A leucine-rich protein surface interspersed with acidic and polar groups poses a double problem: a binder must cover the hydrocarbon without burying charges or hydrogen-bonding groups unpaired. The site here belongs to an XRE family transcriptional regulator from Bacillaceae, and the binder is a nanobody. Structures and outcomes are all computed, so every binding effect is a prediction, not a measurement.

Target sequence: MRELNLDDLLELADEEDKLLNKKLKISKIIYETMKERNLSMKKVADQIEGIGSANISRIVHGENYKINALLKVLELLDLELEVVSKKVEK

Starting nanobody: QVQLQESGGGLVQAGGSLRLSCAASGTIDDLLVYGWYRQAPGKERELVAGIFPSGSTNYADSVKSRFTISRDNAKNTVYLQMNSLKPEDTAVYYCAALHLYDPDENYWGQGTQVTVSS

Here is the predicted structure of the unmutated complex.
Amino acid sequence: MRELNLDDLLELADEEDKLLNKKLKISKIIYETMKERNLSMKKVADQIEGIGSANISRIVHGENYKINALLKVLELLDLELEVVSKKVEK
Amino acid sequence: QVQLQESGGGLVQAGGSLRLSCAASGTIDDLLVYGWYRQAPGKERELVAGIFPSGSTNYADSVKSRFTISRDNAKNTVYLQMNSLKPEDTAVYYCAALHLYDPDENYWGQGTQVTVSS
């Protein structure tokens, strides 16, 4: 049966991989919302001043992008970010 | 659909090097994560290295600093450069591809044998 698991690839961790994992959790929701609403990267970018298709592509591919670009895309898609505290270990 | 074909395996002396290639063909999505897995006789298949659409790479601890995964997007080919090979690296090496967001899109190659002699 299937043995390939994205989580295993993400858990071969150095610090950069931990960041990618977090970005991809956000990007997945954006990708799914765009697909559900039949929105291309161009259609999304056209509705946001100062945002081009390259910004959307960087988000979807888990590349580096500015937080302001992410927030504008989330607002357009009626998505909300929630930040919660973790238990801190010393 | 995507087909993956590995090449570059063979017999090599300990301390030597090999480069494996994985040629992808078919309908190639730019959201695929590529990985190399290996399976030695009597052992479970293990992840060796992965490369994400972003270009980020990762490696199993057992191969860090000795193996390098890379990608040539123009050729739709992924490589595994294996240096300082040890007998415990002996295994069948498999190329695999996984879509970041669609779990039903995953593909395996047929494997290539790597044998490292002492």
């Amino acid at each position: 049966m299937r043995e390939l698991n994205l989580d295993d690839l993400l858990e071969l961790a150095d610090e950069e991989d931990k960041l990618l994992n977090k970005k991809l959790k956000i990007s997945k929701i954006i990708y799914e919302t765009m697909k559900e609403r039949n929105l291309s990267m161009k259609k999304v970018a056209d509705q946001i001043e100062g945002i081009g298709s390259a910004n959307i592509s960087r988000i979807v591919h888990g590349e580096n992008y500015k937080i302001n670009a992410l927030l504008k895309v989330l607002e357009l898609l009626d998505l909300e970010l929630e930040v919660v505290s973790k238990k801190v270990e010393k | 659909q995507v087909q993956l074909q590995e090449s570059g395996g063979g017999l090599v002396q300990a301390g030597g090097s090999l480069r494996l290639s994985c040629a992808a063909s078919g309908t190639i999505d730019d959201l695929l994560v590529y990985g190399w897995y290996r399976q030695a006789p009597g052992k479970e298949r293990e992840l060796v290295a992965g490369i994400f659409p972003s270009g980020s790479t990762n490696y199993a601890d057992s191969v860090k600093s000795r193996f390098t995964i890379s990608r040539d997007n123009a050729k739709n080919t992924v490589y595994l450069q294996m240096n300082s090979l040890k007998p415990e690296d002996t295994a069948v090496y498999y190329c695999a591809a996984l879509h970041l967001y669609d779990p039903d899109e995953n593909y395996w190659g047929q494997g290539t044998q790597v044998t490292v002699s002492s």

Numbering is sequential along each chain, with no antibody scheme applied. Each mutant is built on the baseline, the best design so far, and all changes are in the binder.

## Mutant 1

L31M, S54Y and A97N alter a CDR1 leucine lying against target Y31, V60 and H61, a CDR2 serine against target E63, and a CDR3 alanine grazing target L4. Against the baseline, the mutant likely loses on binding. It yields no reliable pose, so contacts cannot explain why.

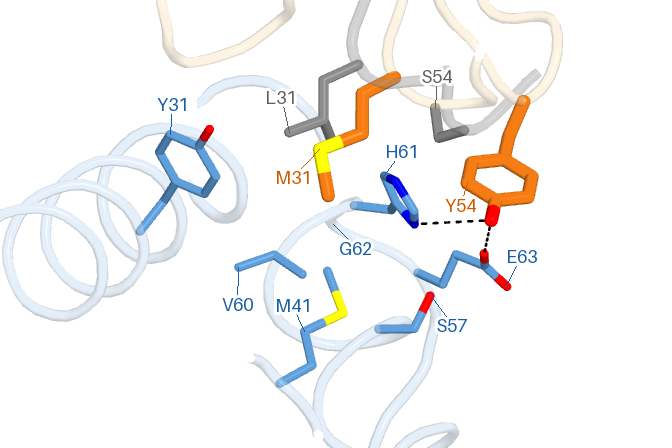
L31M and S54Y near target Y31, V60, H61 and E63, with old side chains gray, new ones orange and target residues blue. Throughout, dashed lines are the polar contacts of just the one model drawn; a bond that most other predictions lack is treated as absent in the text.

## Mutant 2

S54G removes the side chain beside target E63, and Y107S shortens a CDR3 residue that brushes target L4. The mutant is predicted to underperform the baseline. Its placement is uncertain, although glycine could plausibly loosen CDR2.

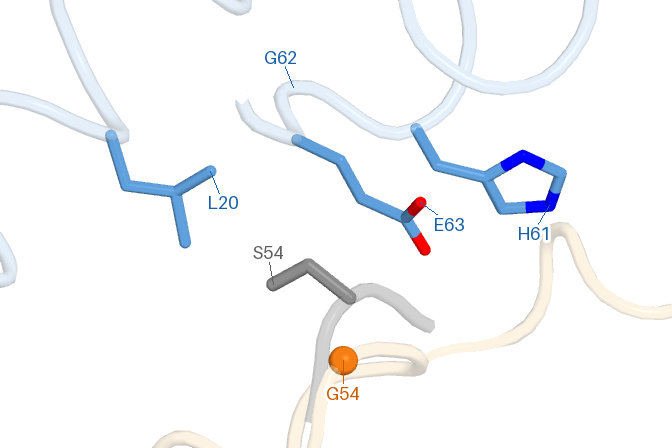
S54G near target H61, G62 and E63.

## Mutant 3

S56W and N58I both fall in CDR2. S56 skims target L20, while N58 hydrogen-bonds to the target L9 backbone and contacts L12 and D17. The mutant likely ranks alongside the baseline, which is retained. W56 covers target L10, A13, D17 and L20 and hydrogen-bonds to D17, and binder K64 pairs with target D14. However, I58 touches only target L9, which binder F52 releases. Gains and losses may cancel.

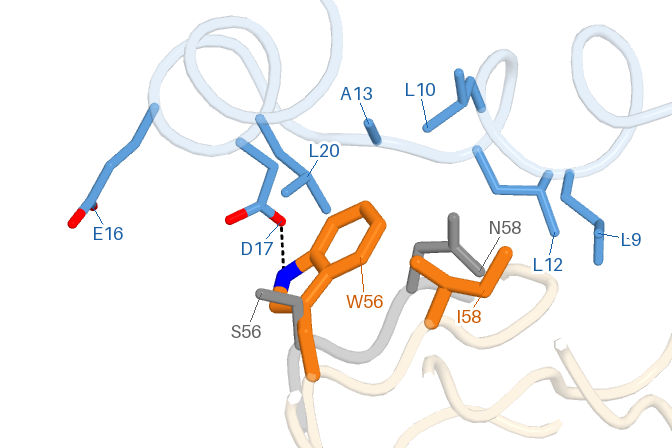
N58I and S56W near target L9, L10, D17 and L20.

## Mutant 4

N58H replaces the same asparagine, Y59V a marginal neighbour of target L12, and L100W a CDR3 leucine contacting target L6 and L24. Predicted affinity turns out lower. No dependable pose emerges; crowding by tryptophan is one possibility.

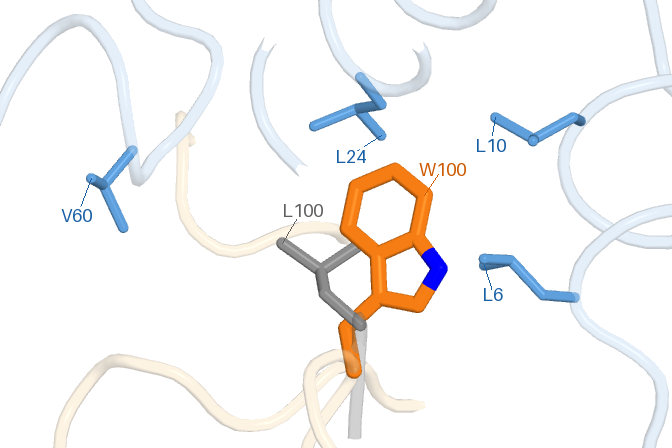
L100W laid onto the earlier design's pose, near target L6 and L24.

## Mutant 5

D30S changes a CDR1 hydrogen-bond partner of target H61. In CDR3, L98V shortens a residue touching target L4, N5 and L6, and N106Q lengthens one touching L4. For modelled binding, the changes are beneficial, and all enter the baseline.

S30 preserves the hydrogen bond, whereas V98 touches only target L6, Q106 barely reaches L4, and binder L100 leaves L6. In CDR2, S54 gains a backbone-to-backbone hydrogen bond with target H61 and contact with G62, and S56 bonds to target D17. Better seating of this loop may explain the gain, but no single change can be credited.

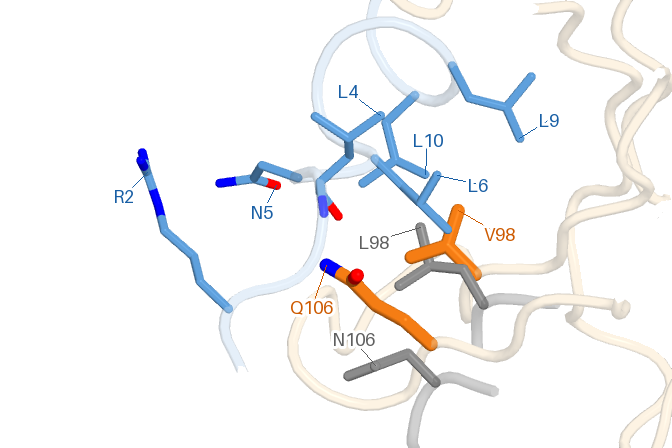
L98V and N106Q near target L4, N5 and L6.

## Mutant 6

S30A removes the hydroxyl bonded to target H61, P53L replaces a CDR2 proline resting on that histidine, and Q106M alters a slight contact with target L4. The model estimates greatly diminished binding. The pose is unresolved, but losing both a hydrogen bond and proline's rigidity beside H61 could be costly.

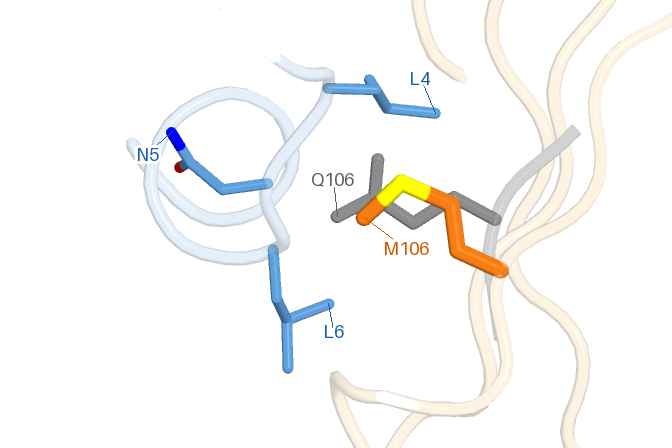
Q106M near target L4, N5 and L6.

## Mutant 7

S56T and N58R replace a serine bonded to target D17 and an asparagine now resting on target L12. Against the baseline, the mutant likely wins on binding, and both changes are carried forward.

T56 contacts target L20. R58 lies along target L12 and A13, forms a salt bridge with D17, and hydrogen-bonds to N21 and the L9 and D17 backbones. Binder K64 pairs with target D14, Y101 bonds to target S27, and F52 takes up target L6 as V98 releases it. Arginine probably suits this mixed patch because its aliphatic stem covers hydrocarbon while its charged tip satisfies polar groups.

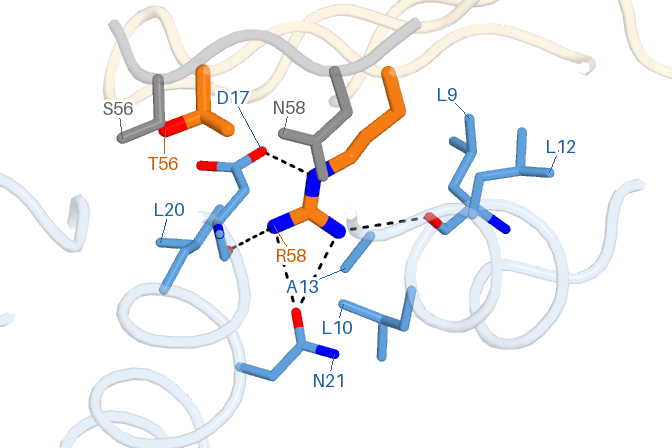
N58R and S56T near target L12, D17, L20 and N21.

## Mutant 8

L31Q makes the residue against target Y31, V60 and H61 polar. G50L enlarges a CDR2 glycine close to target L9, and S54R replaces the serine against target H61, G62 and E63. The mutant is expected to underperform the baseline severely. No credible pose is found; lost hydrophobic contact and added bulk are both candidate causes.

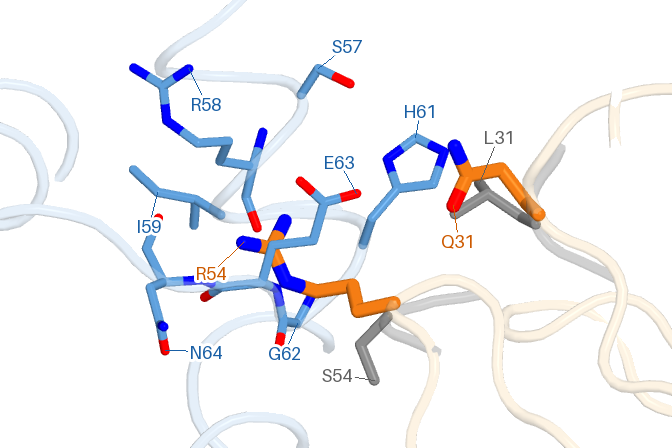
S54R and L31Q laid onto the earlier design's pose, near target H61, G62 and E63.

## Mutant 9

S54Q alters that serine again, and R58W replaces the partner of target D17. Y101W changes a CDR3 tyrosine that contacts target S27, K28 and Y31 and bonds to S27 and the V60 backbone. The mutant likely ranks far below the baseline. Its binding mode is undetermined, but tryptophan can reproduce neither arginine's charge nor tyrosine's hydroxyl.

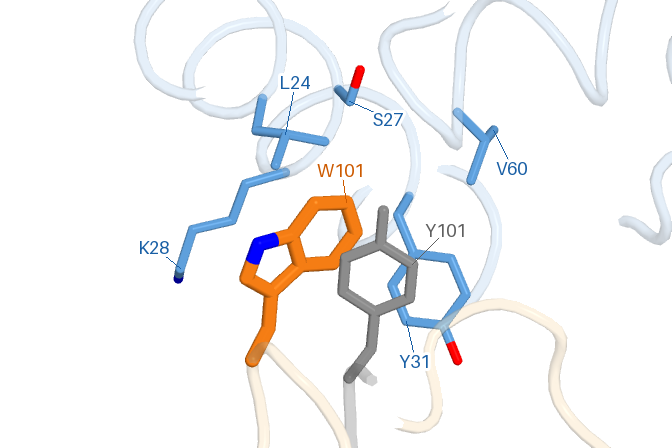
Y101W near target S27, K28, Y31 and V60.

## Mutant 10

L31V shortens the leucine beside target V60, and R58I replaces the arginine at target D17. F52S removes a CDR2 ring lying among target L6, L9, L10, L20 and L24. Predicted affinity turns out much lower. The complex cannot be placed reliably, though serine would presumably leave those leucines uncovered.

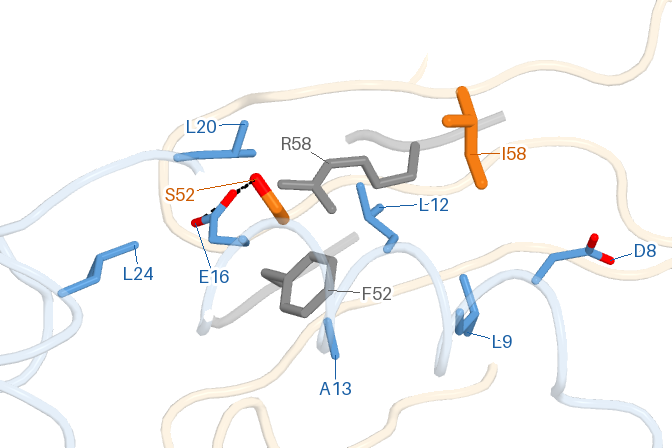
R58I and F52S near target L9, L12, L20 and L24.

## Mutant 11

S54Y enlarges the serine against target H61, G62 and E63, and T57N changes a CDR2 residue grazing target D17. For predicted binding, the pair is harmful. N57 remains peripheral, while Y54 keeps only target E63 and loses the backbone bond. Binder P53 leaves target H61, and Y101 loses its bond to target S27. The ring may prevent CDR2 from seating closely.

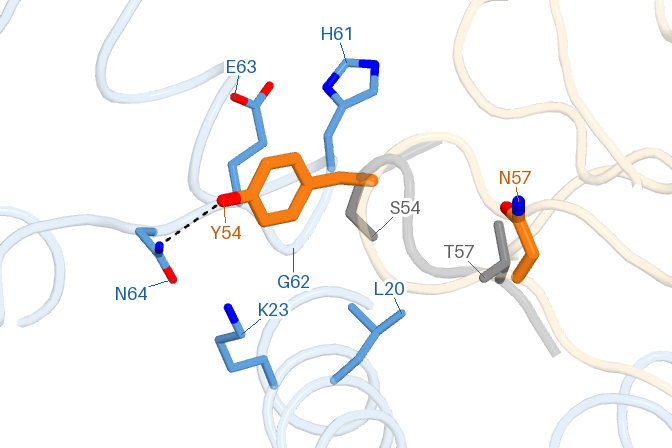
S54Y and T57N near target H61, G62 and E63.

## Mutant 12

S54T, T56V and R58L alter the CDR2 contacts with target H61, L20 and D17, respectively. The model estimates sharply diminished binding. T54 lacks the backbone bond, V56 touches target D17 and L20, and L58 contacts target L9 and L12 without polar bonds. Binder L47, F52 and P53 lose target D8, L9 and H61, respectively. Hydrocarbon contact apparently cannot replace the lost polar network.

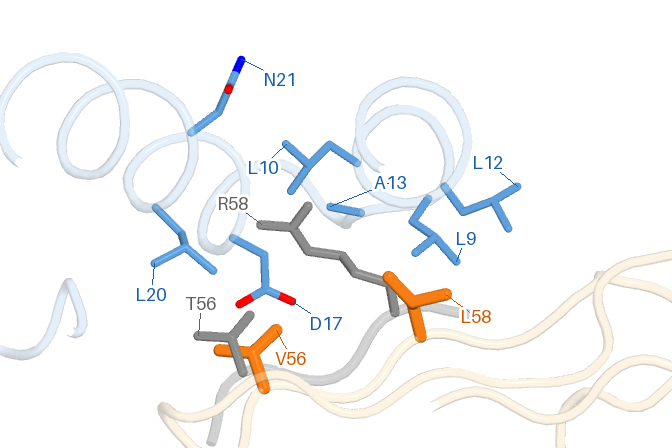
R58L and T56V near target L9, L12, D17 and L20.

## Mutant 13

L31E and Y101D place acids at positions that contact target Y31 and V60, and Y59H changes a residue skimming target L12. Against the baseline, the mutant likely loses heavily on binding. No trustworthy pose results, but burying carboxylates against this largely nonpolar patch would be costly.

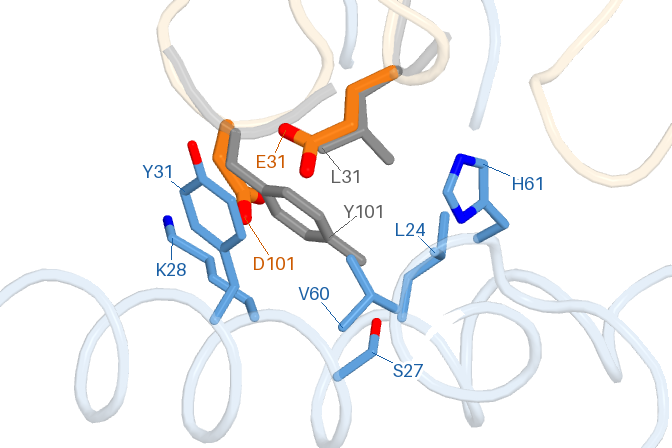
Y101D and L31E laid onto the earlier design's pose, near target K28, Y31 and V60.

## Mutant 14

R58F and Y59L replace the partner of target D17 and its peripheral neighbour. Q106H changes a glutamine now touching target L4 and bonded to its backbone. The mutant is predicted to underperform the baseline. The pose shifts: F58 spreads over target L12, A13, E16, D17 and L20, L59 has no stable contact, and H106 touches target L6. The missing salt bridge and hydrogen bonds may outweigh the aromatic contact.

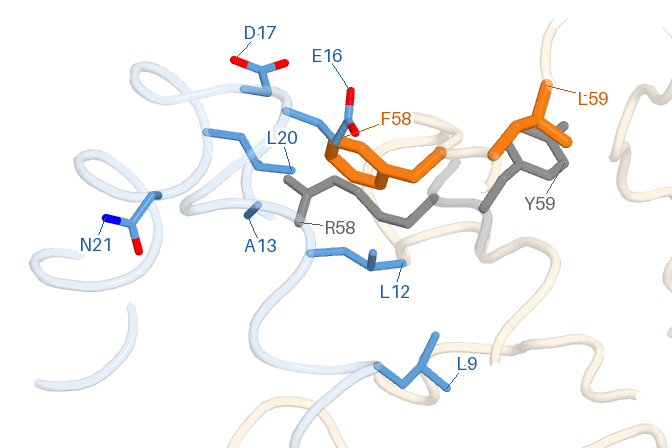
R58F and Y59L near target L12, E16, D17 and L20.

## Mutant 15

G35V in CDR1 and P103G and E105D in CDR3 alter residues with no persistent target contact. The mutant likely ranks above the baseline and replaces it. V35 reaches target L4, while G103 and D105 stay off the interface. Binder R45 bonds to the target E3 backbone, and R58 now packs against target L9 and bonds to the L10 backbone instead of L9's. Valine may fill a gap beside L4, although indirect CDR3 effects cannot be excluded.

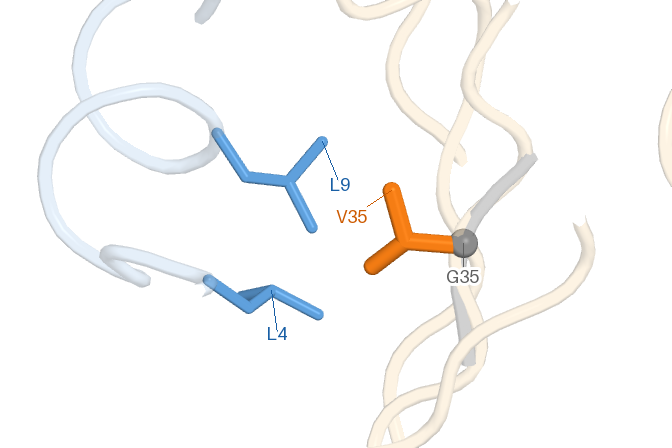
G35V near target L4 and L9.

## Mutant 16

L31F and P53L replace residues resting on target H61, and Q106R replaces one contacting target E3 and L4. Predicted affinity turns out far lower. None of the new residues holds a steady contact. Binder R45 and F52 lose target E3 and L24, respectively, and L47 trades target L12 for L4. The larger side chains may dislodge the binder.

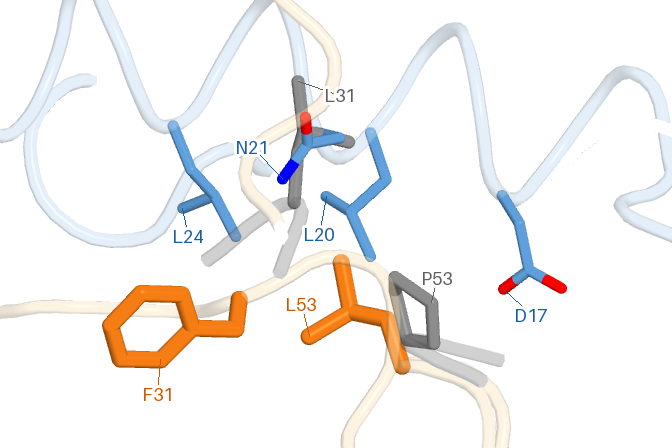
L31F and P53L near target D17, L20, N21 and L24, with the old binder laid onto the new pose.

## Design preferences

Mutant 15 is the best design overall, combining D30S, G35V, S56T, N58R, L98V, P103G, E105D and N106Q. It has a confidently modelled interface and is predicted to bind far better than the starting nanobody.

Final sequence: QVQLQESGGGLVQAGGSLRLSCAASGTIDSLLVYVWYRQAPGKERELVAGIFPSGTTRYADSVKSRFTISRDNAKNTVYLQMNSLKPEDTAVYYCAAVHLYDGDDQYWGQGTQVTVSS

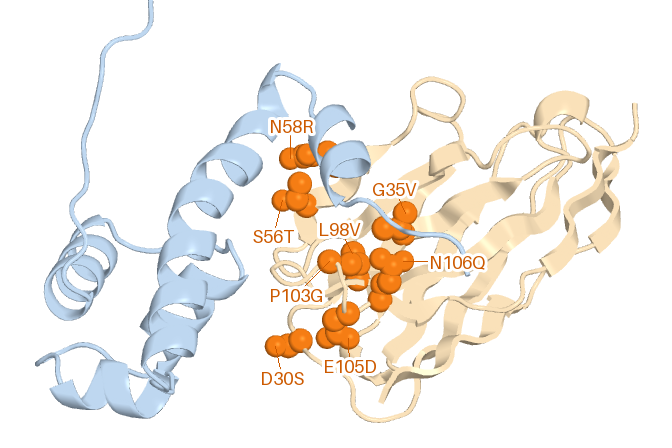
The final complex, with the target pale blue, the binder pale orange and side chains differing from the start as orange spheres.

The predictions favor hydrophobic cover for the target's leucines: binder F52 in the central cluster, L47 against L9 and L12, L100 against L24, and V35, Y37, V98 and W108 around L4. At target D17 and N21 they favor a long, positively charged hydrogen-bond donor, binder R58, with K64 opposite target D14. Around target Y31, V60 and H61, they favor leucine at binder position 31, tyrosine at 101, proline at 53, and small polar serines at 30 and 54.

Because changes come in groups, individual preferences remain inferences. With that caveat, the predictions argue against replacing binder L31 or S54, shrinking F52, putting acids against target V60, or exchanging binder R58 for a hydrophobic side chain.